Mutating an antibody Fv against an ArsR family regulator

The target is a DNA-binding transcriptional regulator of the ArsR family, from Gammaproteobacteria.

Target sequence: MKRQTAINAFAALAHDVRLGIFQRLVEAGPAGMAAGRIADKLAISPSSLTFHIAHLERAGLVHSRREGRSIIYSADFGAMGSLVDFLTDKCCGGQPEVCRDLGRKQHKAS

Starting Fv, with heavy (H:) and light (L:) chains each numbered sequentially: VH: EVQLVESGGGLVQPGGSLRLSCAASGFTIGYYVIHWVRQAPGKGLEWVARINPSEGSTRYADSVKGRFTISADTSKNTAYLQMNSLRAEDTAVYYCSRTDPVYNRALDVWGQGTLVTVSS VL: DIQMTQSPSSLSASVGDRVTITCRASQDIYIFVAWYQQKPGKAPKLLIYSASSLRSGVPSRFSGSRSGTDFTLTISSLQPEDFATYYCQQDLSAPWTFGQGTKVEIK

Every structure and binding effect here is a computer prediction, not a measurement.

The first mutant, H:Asn104Asp + L:Leu92Asp, is predicted to strengthen binding and becomes the incumbent, the design to beat. L:Leu92 only packed against the target's Arg37 (target residues carry no prefix), whereas L:Asp92 forms a salt bridge with it. In CDR-H3, H:Asn104 hydrogen-bonded to Glu27 and Lys41; H:Asp104 pairs with Lys41 but sits near the like charge of Glu27. The new charge pairing plausibly helps, though neither mutation can be credited alone.

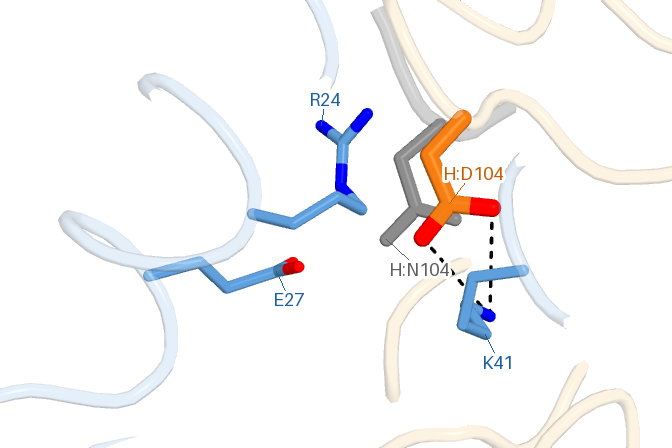
H:Asn104Asp near Arg24, Glu27 and Lys41, with the old side chain gray, the new one orange and target residues blue. Here and below, any dashes link polar atoms that lie close in one sampled model; the discussion ignores those that don't recur across predictions.

H:Pro101Ile comes out ahead in the prediction and is kept. This CDR-H3 position retains its backbone hydrogen bond to Arg24 and loses its packing on Leu42, so the contacts don't explain the gain. Removing proline's ring may let the loop settle differently.

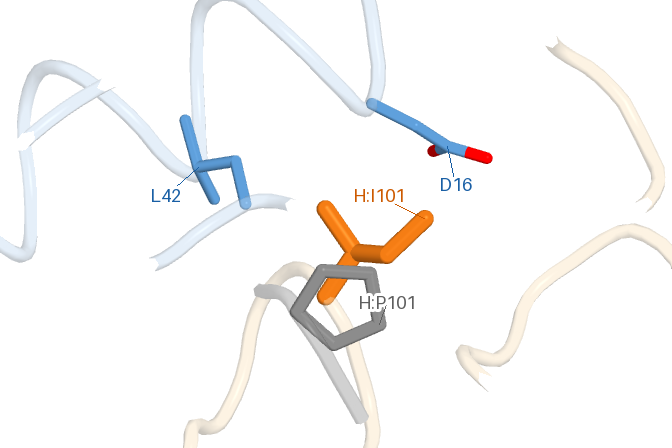
H:Pro101Ile with Asp16 and Leu42.

L:Phe32Tyr, in CDR-L1, is predicted to strengthen binding and joins the incumbent. The ring still lies against Met33 and Lys41, and the added hydroxyl hydrogen-bonds to Glu27. The likely benefit is a polar contact gained without sacrificing packing.

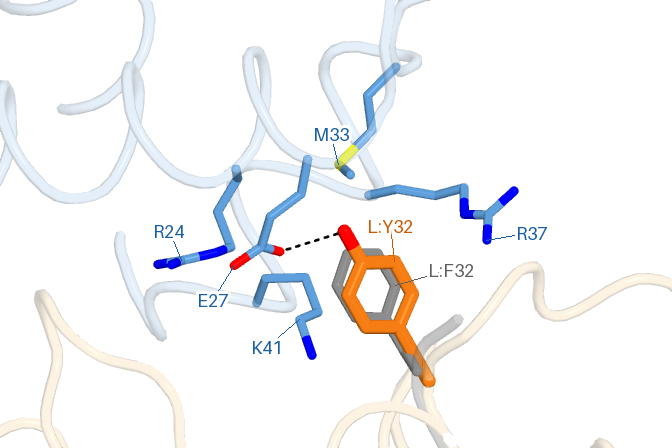
L:Phe32Tyr among Arg24, Glu27, Met33, Arg37 and Lys41.

With L:Tyr32Phe + L:Tyr49Phe, the design falls behind in the prediction. L:Phe32 keeps the ring packing but cannot bond to Glu27, and L:Tyr30 stops packing on that glutamate. Framework position L:49 has no stable target contact either way, so undoing the previous gain could account for the loss.

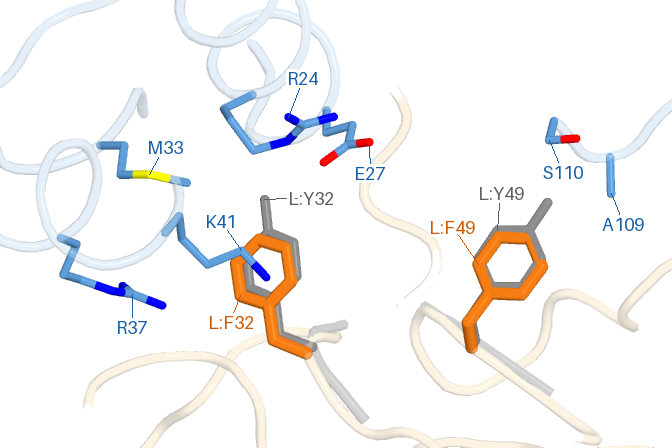
L:Tyr32Phe + L:Tyr49Phe, with target residues including Glu27, Met33 and Lys41.

H:Arg50His + H:Glu55Phe + H:Arg59Asn + L:Tyr32Arg is predicted to weaken binding sharply. The mutant cannot be placed reliably on the target, so only the old contacts can be read. Both CDR-H2 arginines formed salt bridges with Asp40, H:Glu55 hydrogen-bonded to Ser48, and L:Tyr32 held Glu27. Removing them together probably strips away too much polar anchoring, but the blame can't be divided.

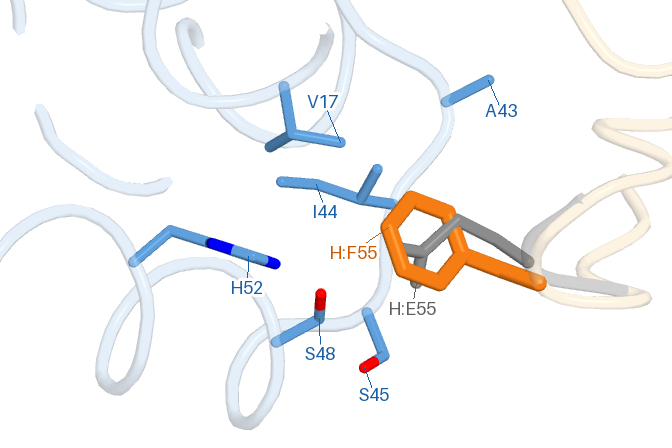
H:Glu55Phe near Ile44, Ser45 and Ser48, with the mutant laid onto the incumbent's pose.

L:Tyr32Ser comes out behind in the prediction. Serine hydrogen-bonds to Lys41, but the ring packing and the bond to Glu27 are gone. L:Tyr30 also lets go of Glu27, and H:Asp104 loses its salt bridge with Lys41. A hydroxyl alone seems insufficient without the ring that gives it reach and supports its neighbors.

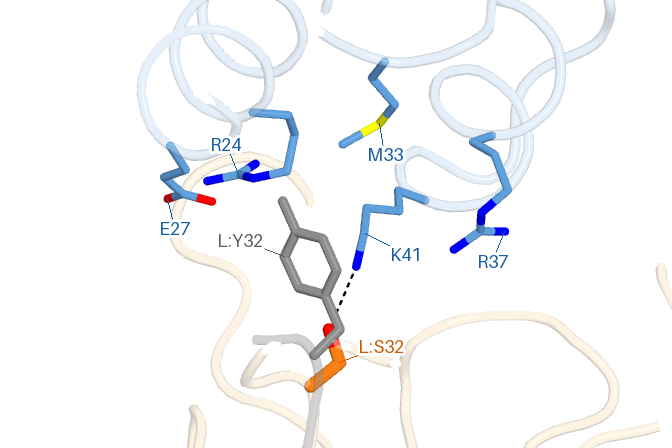
L:Tyr32Ser among Arg24, Glu27, Met33, Arg37 and Lys41.

Binding is predicted to weaken with H:Ser57Tyr + L:Tyr32Phe + L:Arg55Gln + L:Asp92Leu. H:Tyr57 spreads over Ala43, Ile44 and Ser45, where serine touched only Ile44. L:Phe32 packs more widely, L:Leu92 rests on Met33 and Arg37, and L:55 stays out of contact. However, the Glu27 hydrogen bond from L:32 and the Arg37 salt bridge from L:92 both disappear. Extra packing apparently fails to repay those losses.

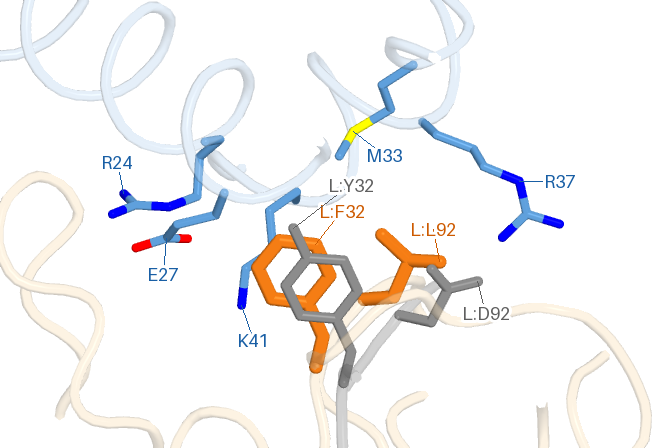
L:Tyr32Phe and L:Asp92Leu with Arg24, Glu27, Met33, Arg37 and Lys41.

L:Tyr30Gly + L:Tyr32Phe lands far behind in the prediction. L:Tyr30 packed on Glu27 and Ala28 and hydrogen-bonded to the Glu27 backbone, and glycine keeps none of this. With the L:32 hydroxyl also missing, CDR-L1 loses its hold on that stretch of helix, a likely reason for so large a drop.

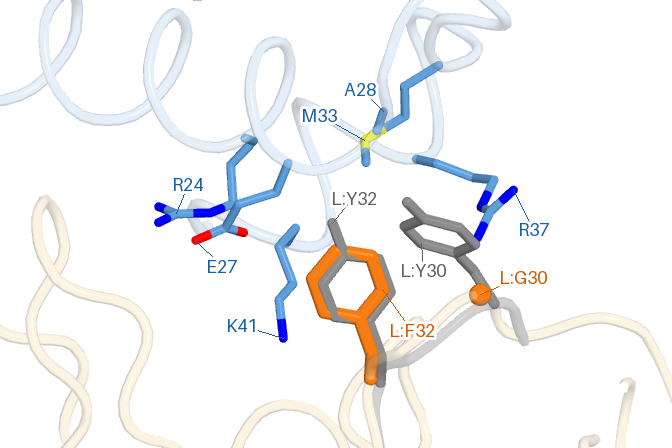
L:Tyr30Gly + L:Tyr32Phe near Glu27, Ala28, Met33 and Lys41.

H:Val102Lys is predicted to weaken binding greatly. Lysine still packs on Asp16 and Leu19 and adds a salt bridge with Asp16, but the backbone hydrogen bond to Arg24 is lost, as is the bond from H:Asn52 to the Leu42 backbone. A long, charged side chain may displace a loop that compact valine seats well. A new salt bridge does not guarantee a better design.

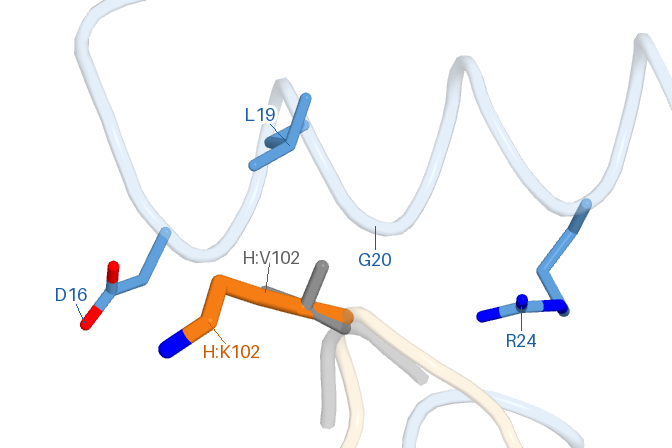
H:Val102Lys with Asp16, Leu19, Gly20 and Arg24.

For H:Tyr31His + H:Val33Leu, both in CDR-H1, predicted binding is essentially unchanged, and the incumbent stays. Histidine hydrogen-bonds to Asp16 where tyrosine packed against it, and leucine touches Ala43 just as valine did. These look like even trades, although opposing effects could be cancelling.

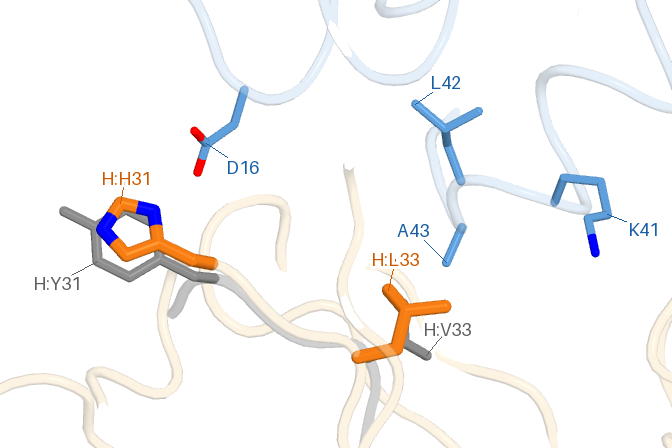
H:Tyr31His + H:Val33Leu with Asp16, Lys41, Leu42 and Ala43.

L:Tyr32Phe + L:Trp96Phe comes out far behind in the prediction. L:32 again loses its Glu27 bond, and H:Asn52 loses its bond to the Leu42 backbone. L:96 only grazes Asp40 with either ring, so direct contacts hardly explain the size of the drop. This position usually lies between the two variable domains, and tryptophan may help keep them aligned.

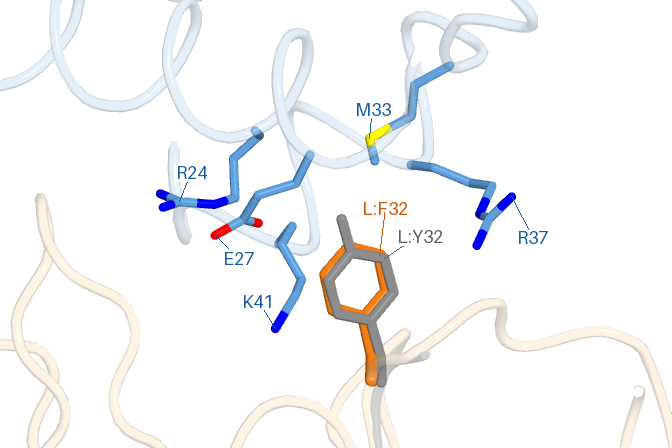
L:Tyr32Phe among Arg24, Glu27, Met33, Arg37 and Lys41.

H:Glu55Gln + H:Arg105Ile + L:Tyr32Phe + L:Arg55Gln is predicted to weaken binding severely. H:Gln55 preserves glutamate's contacts with Ile44 and Ser48, and neither H:105 nor L:55 has a steady target contact before or after. The Glu27 bond from L:32 is lost, along with L:Tyr30's packing there, while H:Ser57 and H:Ile101 pick up contacts. That leaves the severity unexplained; altered charge or loop support may contribute.

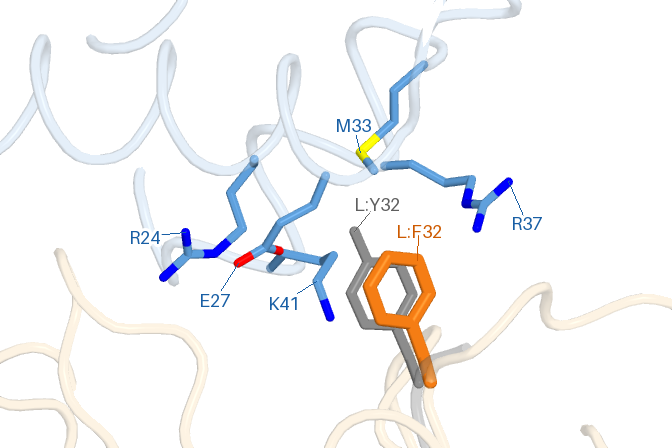
L:Tyr32Phe with Arg24, Glu27, Met33, Arg37 and Lys41.

H:Tyr31Leu + L:Asp28Gly comes out level in the prediction and is not kept. Leucine packs on Asp16 as tyrosine did, and L:28 has no lasting target contact in either the incumbent or the mutant. Together with the histidine result, this suggests that H:31 is fairly permissive.

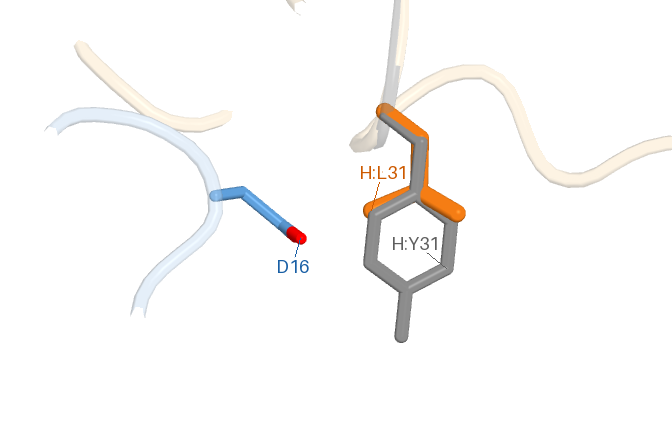
H:Tyr31Leu beside Asp16.

H:Val33Ile + H:Ser57Val + H:Tyr103Leu + H:Asp104Asn comes out ahead in the prediction and becomes the incumbent. H:Ile33 reaches Leu42 as well as Ala43, and H:Val57 covers Ala43 as well as Ile44, so branched aliphatic side chains now meet more of this nonpolar patch. H:103 remains marginal to the interface.

Restoring H:Asn104 gives up salt bridges with Arg24 and Lys41 but removes the negative charge beside Glu27. Meanwhile, L:Asp92 engages Lys41 through a salt bridge and a backbone hydrogen bond. Better packing and relieved repulsion could both contribute, and no mutation is isolated. Evidently a favorable prediction doesn't require aspartate at H:104.

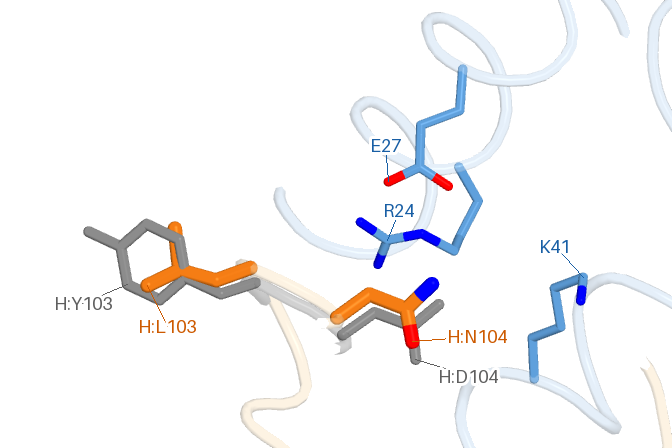
H:Asp104Asn and H:Tyr103Leu with Arg24, Glu27 and Lys41.

H:Leu103Ile leaves predicted binding about the same, so the leucine stays. Leucine brushes Arg24 and Glu27, and isoleucine brushes only Arg24. L:Asp91 regains a backbone hydrogen bond to Lys41, with no evident benefit. Little change is what one would expect from swapping isomers at the edge of an interface.

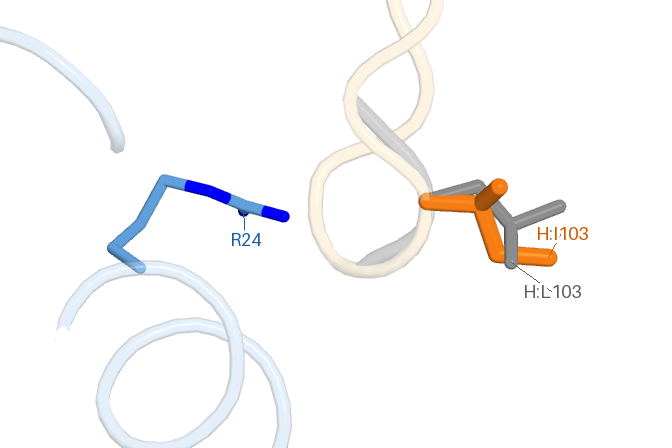
H:Leu103Ile beside Arg24.

The best design overall carries H:Val33Ile + H:Ser57Val + H:Pro101Ile + H:Tyr103Leu + L:Phe32Tyr + L:Leu92Asp. It comes out far ahead of the starting Fv in the prediction, with a confidently modelled interface.

Final sequence: VH: EVQLVESGGGLVQPGGSLRLSCAASGFTIGYYIIHWVRQAPGKGLEWVARINPSEGVTRYADSVKGRFTISADTSKNTAYLQMNSLRAEDTAVYYCSRTDIVLNRALDVWGQGTLVTVSS VL: DIQMTQSPSSLSASVGDRVTITCRASQDIYIYVAWYQQKPGKAPKLLIYSASSLRSGVPSRFSGSRSGTDFTLTISSLQPEDFATYYCQQDDSAPWTFGQGTKVEIK

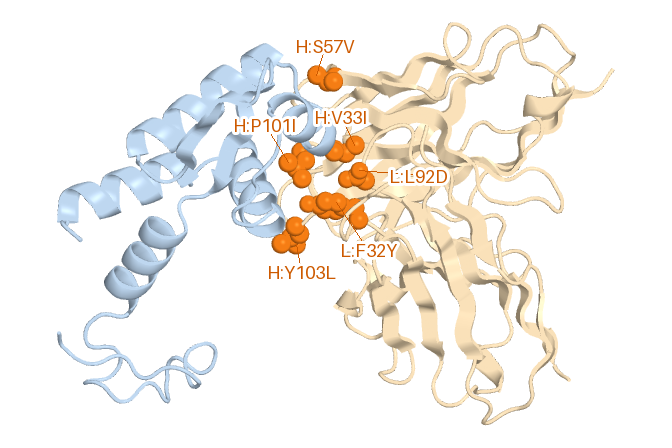
The final complex, with the target pale blue, the binder pale orange and side chains that differ from the start as orange spheres.

For this target, the predictions favor tyrosine at L:32, its ring against Lys41 and its hydroxyl on Glu27, with L:Tyr30 holding the Glu27 backbone. In CDR-H3 they favor isoleucine over proline at H:101 and valine over lysine at H:102, with both backbones bonded to Arg24 and the side chains against Leu42 and Leu19, respectively.

Support for the rest comes from combined mutations and modelled contacts. The favored arrangement puts aspartate at L:92 facing Arg37 and Lys41, arginines at H:50 and H:59 facing Asp40, and neutral asparagine at H:104. Branched hydrophobic residues at H:33 and H:57 cover Leu42, Ala43 and Ile44, while H:Asn52 bonds to the backbone there and H:Glu55 to Ser48. H:31 and H:103 appear to allow some choice.

The predictions argue against removing the ring or hydroxyl at L:32, putting lysine at H:102, or stripping several polar anchors at once. They also suggest caution with L:Trp96 and H:Arg105, which hardly meet the target yet were replaced in mutants that fell far behind.